Client: How can a minibinder cover exposed hydrophobic side chains while satisfying the aspartates and hydroxyls among them? That is the problem at this site on a bacterial GNAT family acetyltransferase.

The target is: MQATTTDLTKIITLKLAMFEAAGVANLLADNAASIILDDYLKMYAEGTATHFIAREGDEIIAIAGAFIKNDLPYRYFKNPVYGFIGDVYTRPDCRRRGLATSLTHRVLDWFRGQGITEVRLLASKEAAPIYKELGFRYNDEMVLELNS

The 63-residue starting binder is: MSVLEEARDLVRRIREKYPDNGEVQRSGEREEKLIEQYADNPEIIQPILELYELWAKKKGLIP

Here is the predicted structure of the unmutated complex.
């Protein structure tokens, strides 16, 4: 189902759990939840973000986020926006039930309804096969880290 | 008390209890700004309050 602002406590809690599970929680600012909430409230109000959620009872057990972006170079193209999938997380005890795939399909449908024709994401090694099965492919983007 | 008054009160009490804690003061200032920005929207104040409370509990600032 599509999230509302009343779901954001649980959505952001799962997002933070995803950072912990990925071992990158040390990258987060002090009280990052407040910063994330402020951003998501603005994007929900603008119609440039949404989430789809899976529930069991009152608990949210999986999420997938959809974000509309227009960063460089896209902002001066005829089609200046693209979709970005983020916040894809399933509680470990609820995995292997097709929830991530199902929620990703809902996100893709939402993007189609917004007129979005290109969708991007950052896949972990564990998630990459799921996205390849959906038709995602790697592009020519290269990364260089200059220092830490 | 309203959810707005609860949110205002919780942030104020924590800031008053830890006046020399820089993280508490920076987080509190940001939180108060967010509360006042959405003061007329109780449905938005609810997650503002809930997430701040969870953070404060995790930090040991409240029980």
């Amino acid at each position: 189902m599509q999230a509302t602002t009343t779901d954001l406590t649980k959505i952001i809690t799962l997002k933070l759990a995803m950072f912990e599970a990925a071992g990158v929680a040390n990258l987060l600012a002090d009280n990052a939840a407040s910063i994330i909430l402020d951003d998501y409230l603005k994007m929900y109000a603008e119609g440039t973000a949404t989430h789809f959620i899976a529930r069991e009872g009152d608990e949210i057990i999986a999420i997938a986020g959809a974000f509309i972006k227009n960063d460089l170079p896209y902002r001066y193209f005829k089609n200046p926006v693209y979709g970005f999938i983020g916040d894809v997380y399933t509680r470990p005890d609820c995995r292997r039930r097709g929830l991530a795939t199902s929620l990703t399909h809902r996100v893709l449908d939402w993007f189609r309804g917004q007129g979005i024709t290109e969708v991007r994401l950052l896949a972990s090694k564990e998630a990459a096969p799921i996205y390849k099965e959906l038709g995602f492919r790697y592009n020519d983007e290269m990364v260089l880290e200059l220092n830490s | 008390m309203s959810v707005l008054e609860e949110a205002r009160d919780l942030v104020r009490r924590i800031r008053e209890k830890y006046p020399d804690n820089g993280e508490v003061q920076r987080s509190g200032e940001r939180e108060e700004k967010l509360i006042e920005q959405y003061a007329d929207n109780p449905e938005i104040i609810q997650p503002i309050l809930e997430l701040y409370e969870l953070w404060a509990k995790k930090k040991g600032l409240i029980p």

Consultant: The structures and binding effects we discuss are computed, not measured. We compare each mutant with the reference, the best design so far.

Client: Take E31->N in binder helix 2. The glutamate hydrogen-bonds to target S34.

Consultant: Predicted binding is unchanged, so E31 stays. The asparagine only grazes target N31 and S34, but new packing by binder S27 and R30 may compensate.

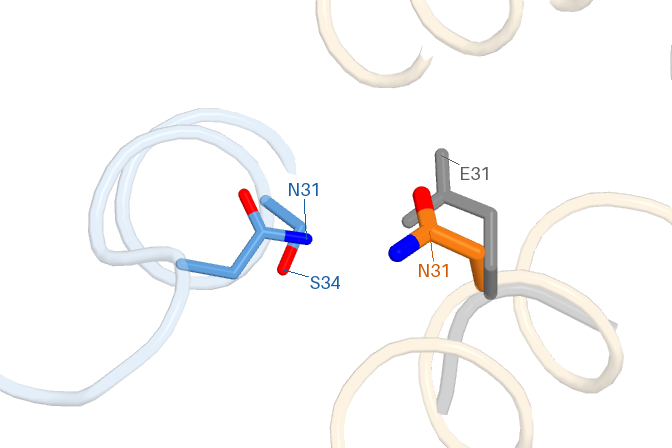
E31->N near target N31 and S34, with the old side chain gray, the new one orange and target residues blue. Here and below, any dashes link polar atoms that lie close in one sampled model; only those that persist from model to model count as bonds in the text.

Client: What about R30->K, L34->F and E50->L? R30 hydrogen-bonds to the target's D30 backbone and rests against its I35, L34 meets target D38, and E50 hydrogen-bonds to target T9.

Consultant: This mutant ranks far worse and has no reliable placement. Lost hydrogen bonds or a bulky ring could be responsible.

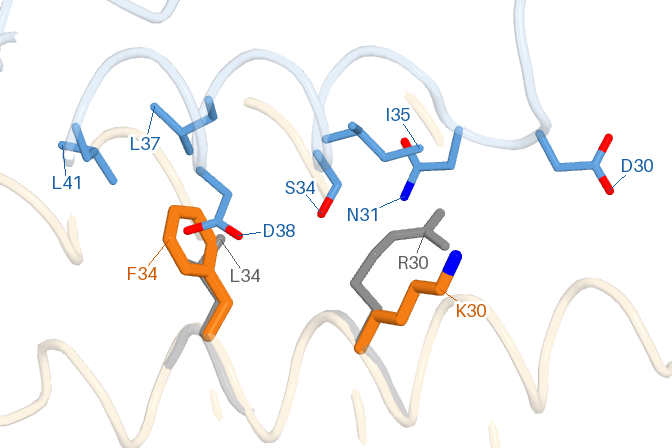
L34->F and R30->K, overlaid on the reference pose near target D30, I35 and D38.

Client: And I14->L, in helix 1, which has no lasting target contact at that position?

Consultant: It is predicted to be neutral and is not kept. Leucine doesn't engage the target either.

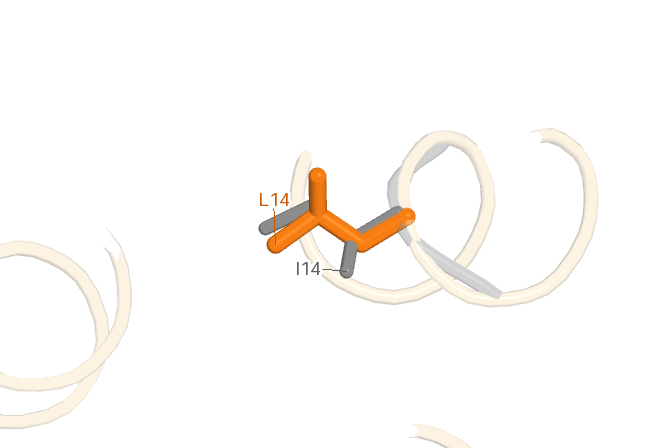
I14->L, with no target residue close enough to draw.

Client: In helix 3, binder E43 brushes target T5 and T6. What does E43->Q do?

Consultant: It ranks about level, so the reference stands. Glutamine settles against target T6, apparently adding little.

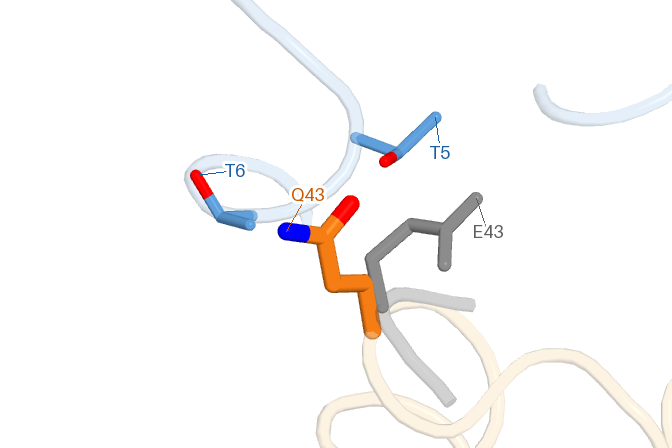
E43->Q beside target T5 and T6.

Client: Consider R26->N, R30->L and I48->M. R26 forms a salt bridge with target D30, R30 bonds to that residue's backbone, and I48 touches target L37.

Consultant: Predicted affinity decreases sharply, and the pose is uncertain. Removing both arginines beside an aspartate may be costly, though methionine could also contribute.

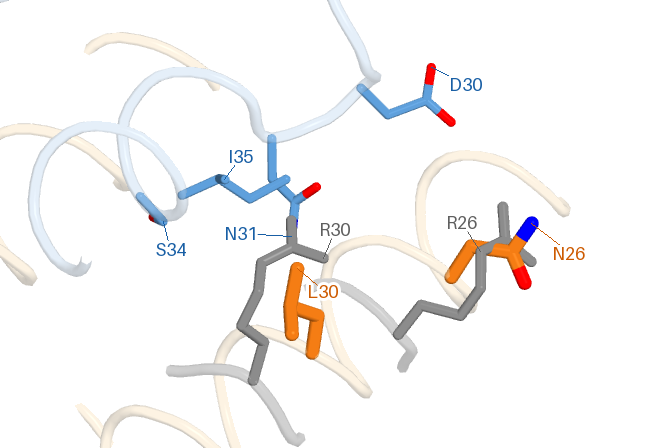
R30->L and R26->N near target D30 and I35.

Client: How do L34->V, E43->Y and L54->Q fare? L34 lies against target D38, while E43 skims target T5 and T6, and L54 target T9 and T13.

Consultant: They bring a large predicted loss. With no dependable pose, contacts cannot say which edit matters.

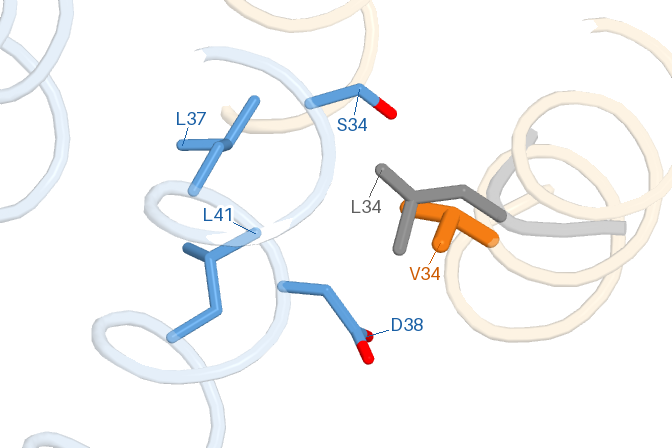
L34->V near target L37, D38 and L41.

Client: What of Y38->E, I44->L and L51->V? Y38 and I44 cover target L41, and L51 nestles among target T9, I12, A33 and L37.

Consultant: Predicted binding is greatly reduced, leaving no convincing arrangement. Valine may underfill that patch, and glutamate would put charge against a leucine.

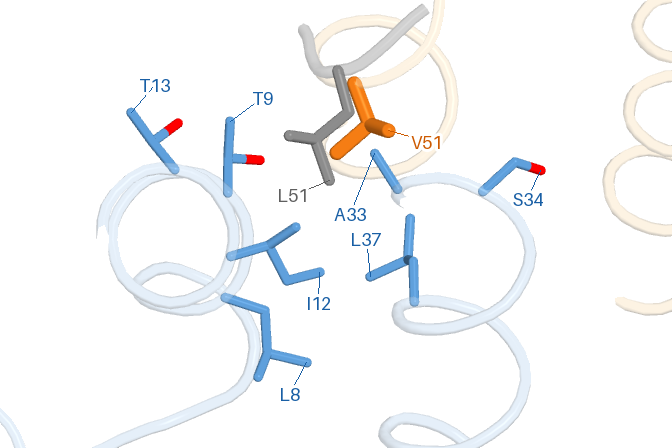
L51->V among target T9, I12, A33 and L37.

Client: Suppose we pair E31->D with Y38->F, changing the partners of target S34 and L41.

Consultant: The pair ranks worse, and its placement is unresolved. Shorter reach or the missing hydroxyl might matter, but neither is isolated.

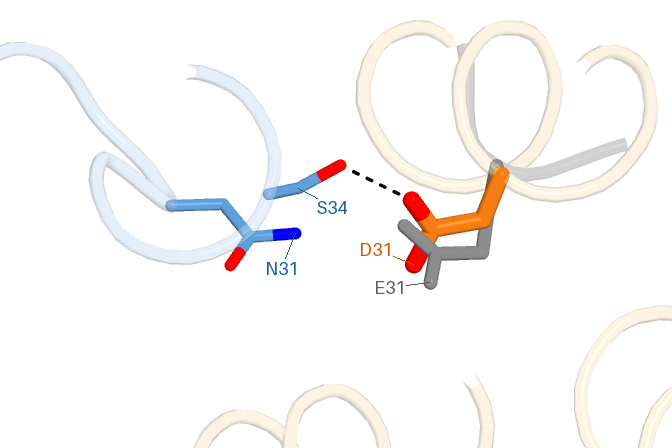
E31->D near target N31 and S34.

Client: Binder P47, in helix 3, lightly touches target T5, T9 and L37. What happens with P47->I?

Consultant: Predicted affinity increases, making this the reference. Isoleucine packs against target T5 and L37, while binder E31 gains a hydrogen bond to target N31 and binder E43 meets target T6. The larger nonpolar side chain probably fills space that proline leaves open, and may steady the helix.

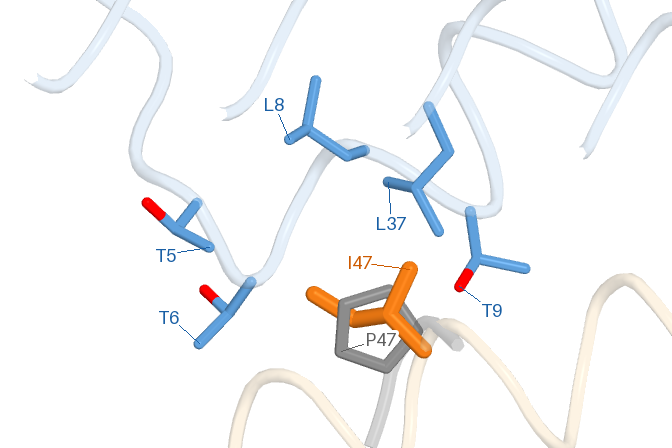
P47->I beside target T5, T9 and L37.

Client: Now E31->D with W55->Y? E31 hydrogen-bonds to target N31 and S34, and W55 leans on that N31.

Consultant: There is a predicted gain, and both edits carry forward. Aspartate keeps both bonds, while tyrosine retains the packing and hydrogen-bonds to target D30. That residue also gains a hydrogen bond from binder S27 and switches its salt bridge from binder R26 to K59. This polar network may explain the gain, though neither edit earns sole credit.

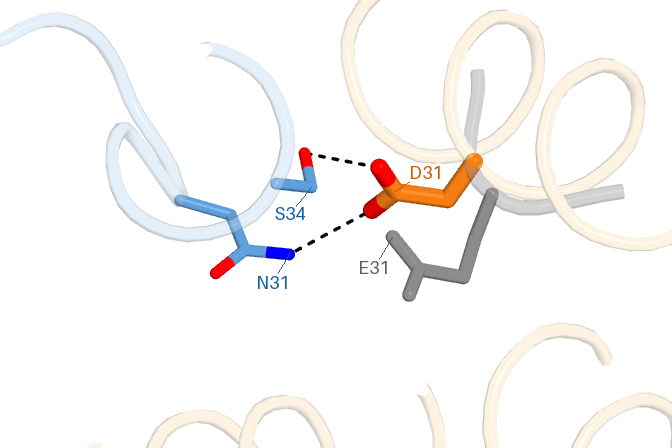
E31->D alongside target N31 and S34.

Client: What about M1->P, G22->P and Q37->K? Only Q37 reaches the target, faintly, at its D38 and K42.

Consultant: Predicted binding is unchanged, so none is adopted. Lysine forms a salt bridge with target D38, and binder Y38 hydrogen-bonds there too. Perhaps these bonds merely repay the cost of displacing water.

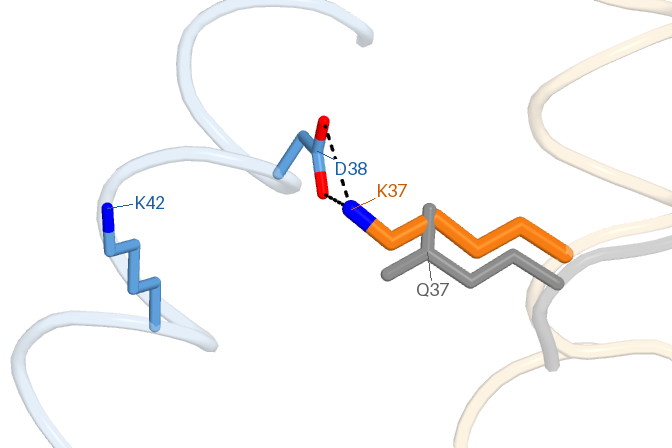
Q37->K near target D38 and K42.

Client: Take S27->A, I47->N and Y55->F. S27 and Y55 hydrogen-bond to target D30, and I47 covers target T5 and L37.

Consultant: The combination is predicted to be strongly deleterious. Target D30 loses both hydroxyl partners, and its salt bridge reverts from binder K59 to R26. Asparagine bonds to target T9 and the T5 backbone, but sets a polar group against target L37. Either region could account for the loss.

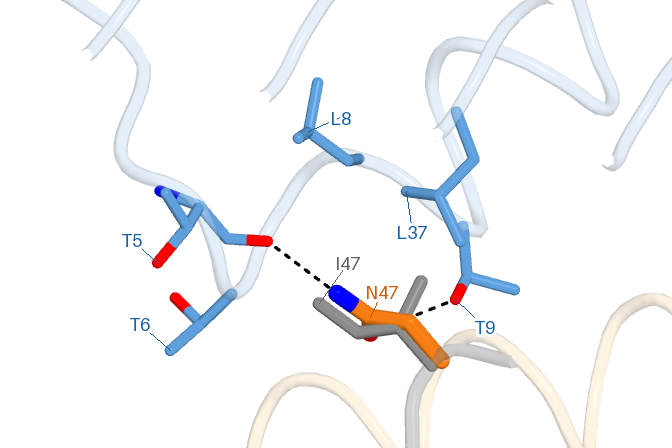
I47->N beside target T5, T9 and L37.

Client: And S27->A with Q37->K, where serine bonds to target D30 and glutamine grazes target D38 and K42?

Consultant: That ranks far worse. Alanine loses the hydrogen bond and scarcely reaches target D30, while lysine bridges to target D38. Lysine's earlier tolerance casts suspicion on alanine, at least in this combination.

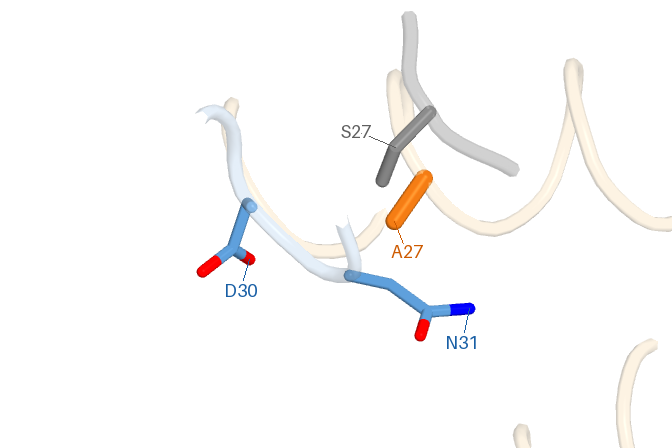
S27->A near target D30 and N31.

Client: Binder E23 sits against the like-charged target D30, and I47 against target T5 and L37. How about E23->H with I47->L?

Consultant: Predicted affinity decreases steeply. Both replacements keep their packing partners and the charge clash disappears, yet binder S27 loses its bond to target D30, and binder R30 its bond to the target's N31 backbone. Altered side-chain shapes may shift the fit.

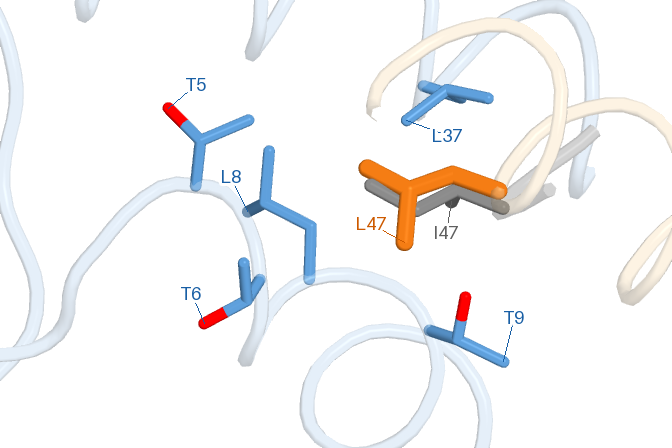
I47->L beside target T5 and L37.

Client: What do I14->L, G22->P and S27->A do together? Only S27 has a steady partner, target D30.

Consultant: Predicted binding is improved, and this becomes the reference. Alanine gives up the hydrogen bond but here stays packed against target D30. Binder R30 and L34 also shed contacts, so the interface doesn't explain the gain. Proline might stiffen helix 2 in a way that suits alanine, but no mutant isolates it.

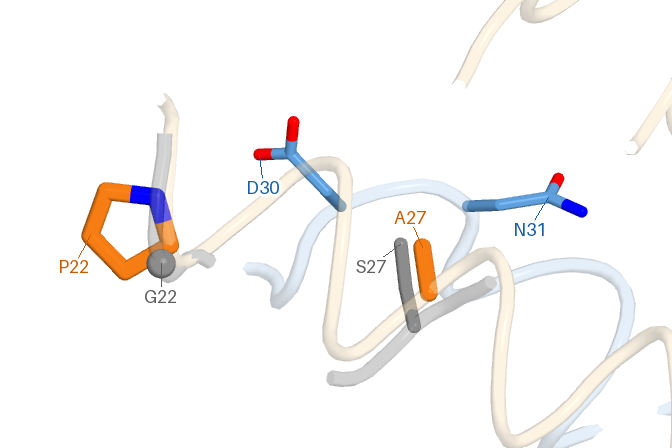
S27->A and G22->P, with target D30 and N31.

Client: And E50->Q? The glutamate packs against target T9 and hydrogen-bonds to it.

Consultant: It ranks worse, so E50 stays. Glutamine makes the same contacts; possibly a charged carboxylate accepts the threonine's hydrogen bond more strongly.

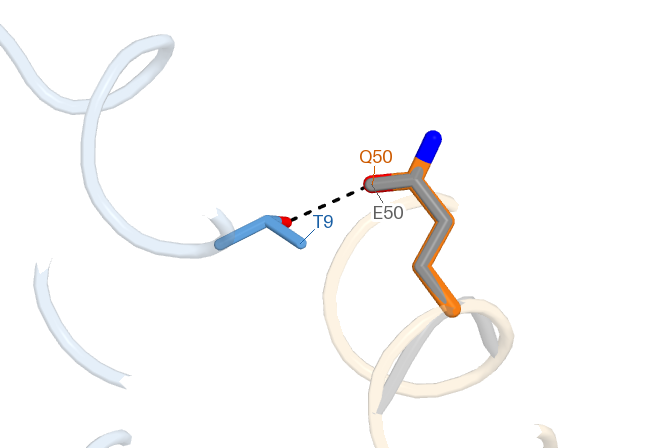
E50->Q beside target T9.

Client: Which design is best overall?

Consultant: The one carrying I14->L, G22->P, S27->A, E31->D, P47->I and W55->Y. It ranks far better than the start, with a confidently predicted interface.

Its sequence is: MSVLEEARDLVRRLREKYPDNPEVQRAGERDEKLIEQYADNPEIIQIILELYELYAKKKGLIP

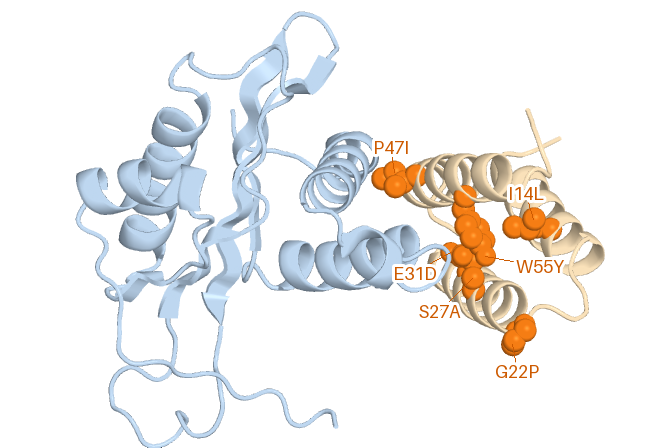
The final complex, with the target pale blue, the binder pale orange and side chains differing from the start as orange spheres.

Client: So what does this target want from a binder?

Consultant: The predictions favor nonpolar packing on its helices: binder I47 against target T5 and L37, binder L51 against target I12, A33 and L37, and binder Y38 and I44 over target L41. Around that, they favor hydrogen-bonding carboxylates, with binder E50 at target T9 and binder D31 at target N31 and S34. The target's loop residue D30 suits donors and positive charge, supplied by binder R30, Y55 and K59.

Single edits best support isoleucine at binder position 47 and glutamate at 50. Combined edits suggest, less firmly, avoiding polar replacements in the hydrophobic patch, a smaller residue at 51, or stripping target D30 of partners. Alanine at binder position 27 is favored only alongside L14 and P22, and an extra salt bridge to target D38 brings no evident predicted gain.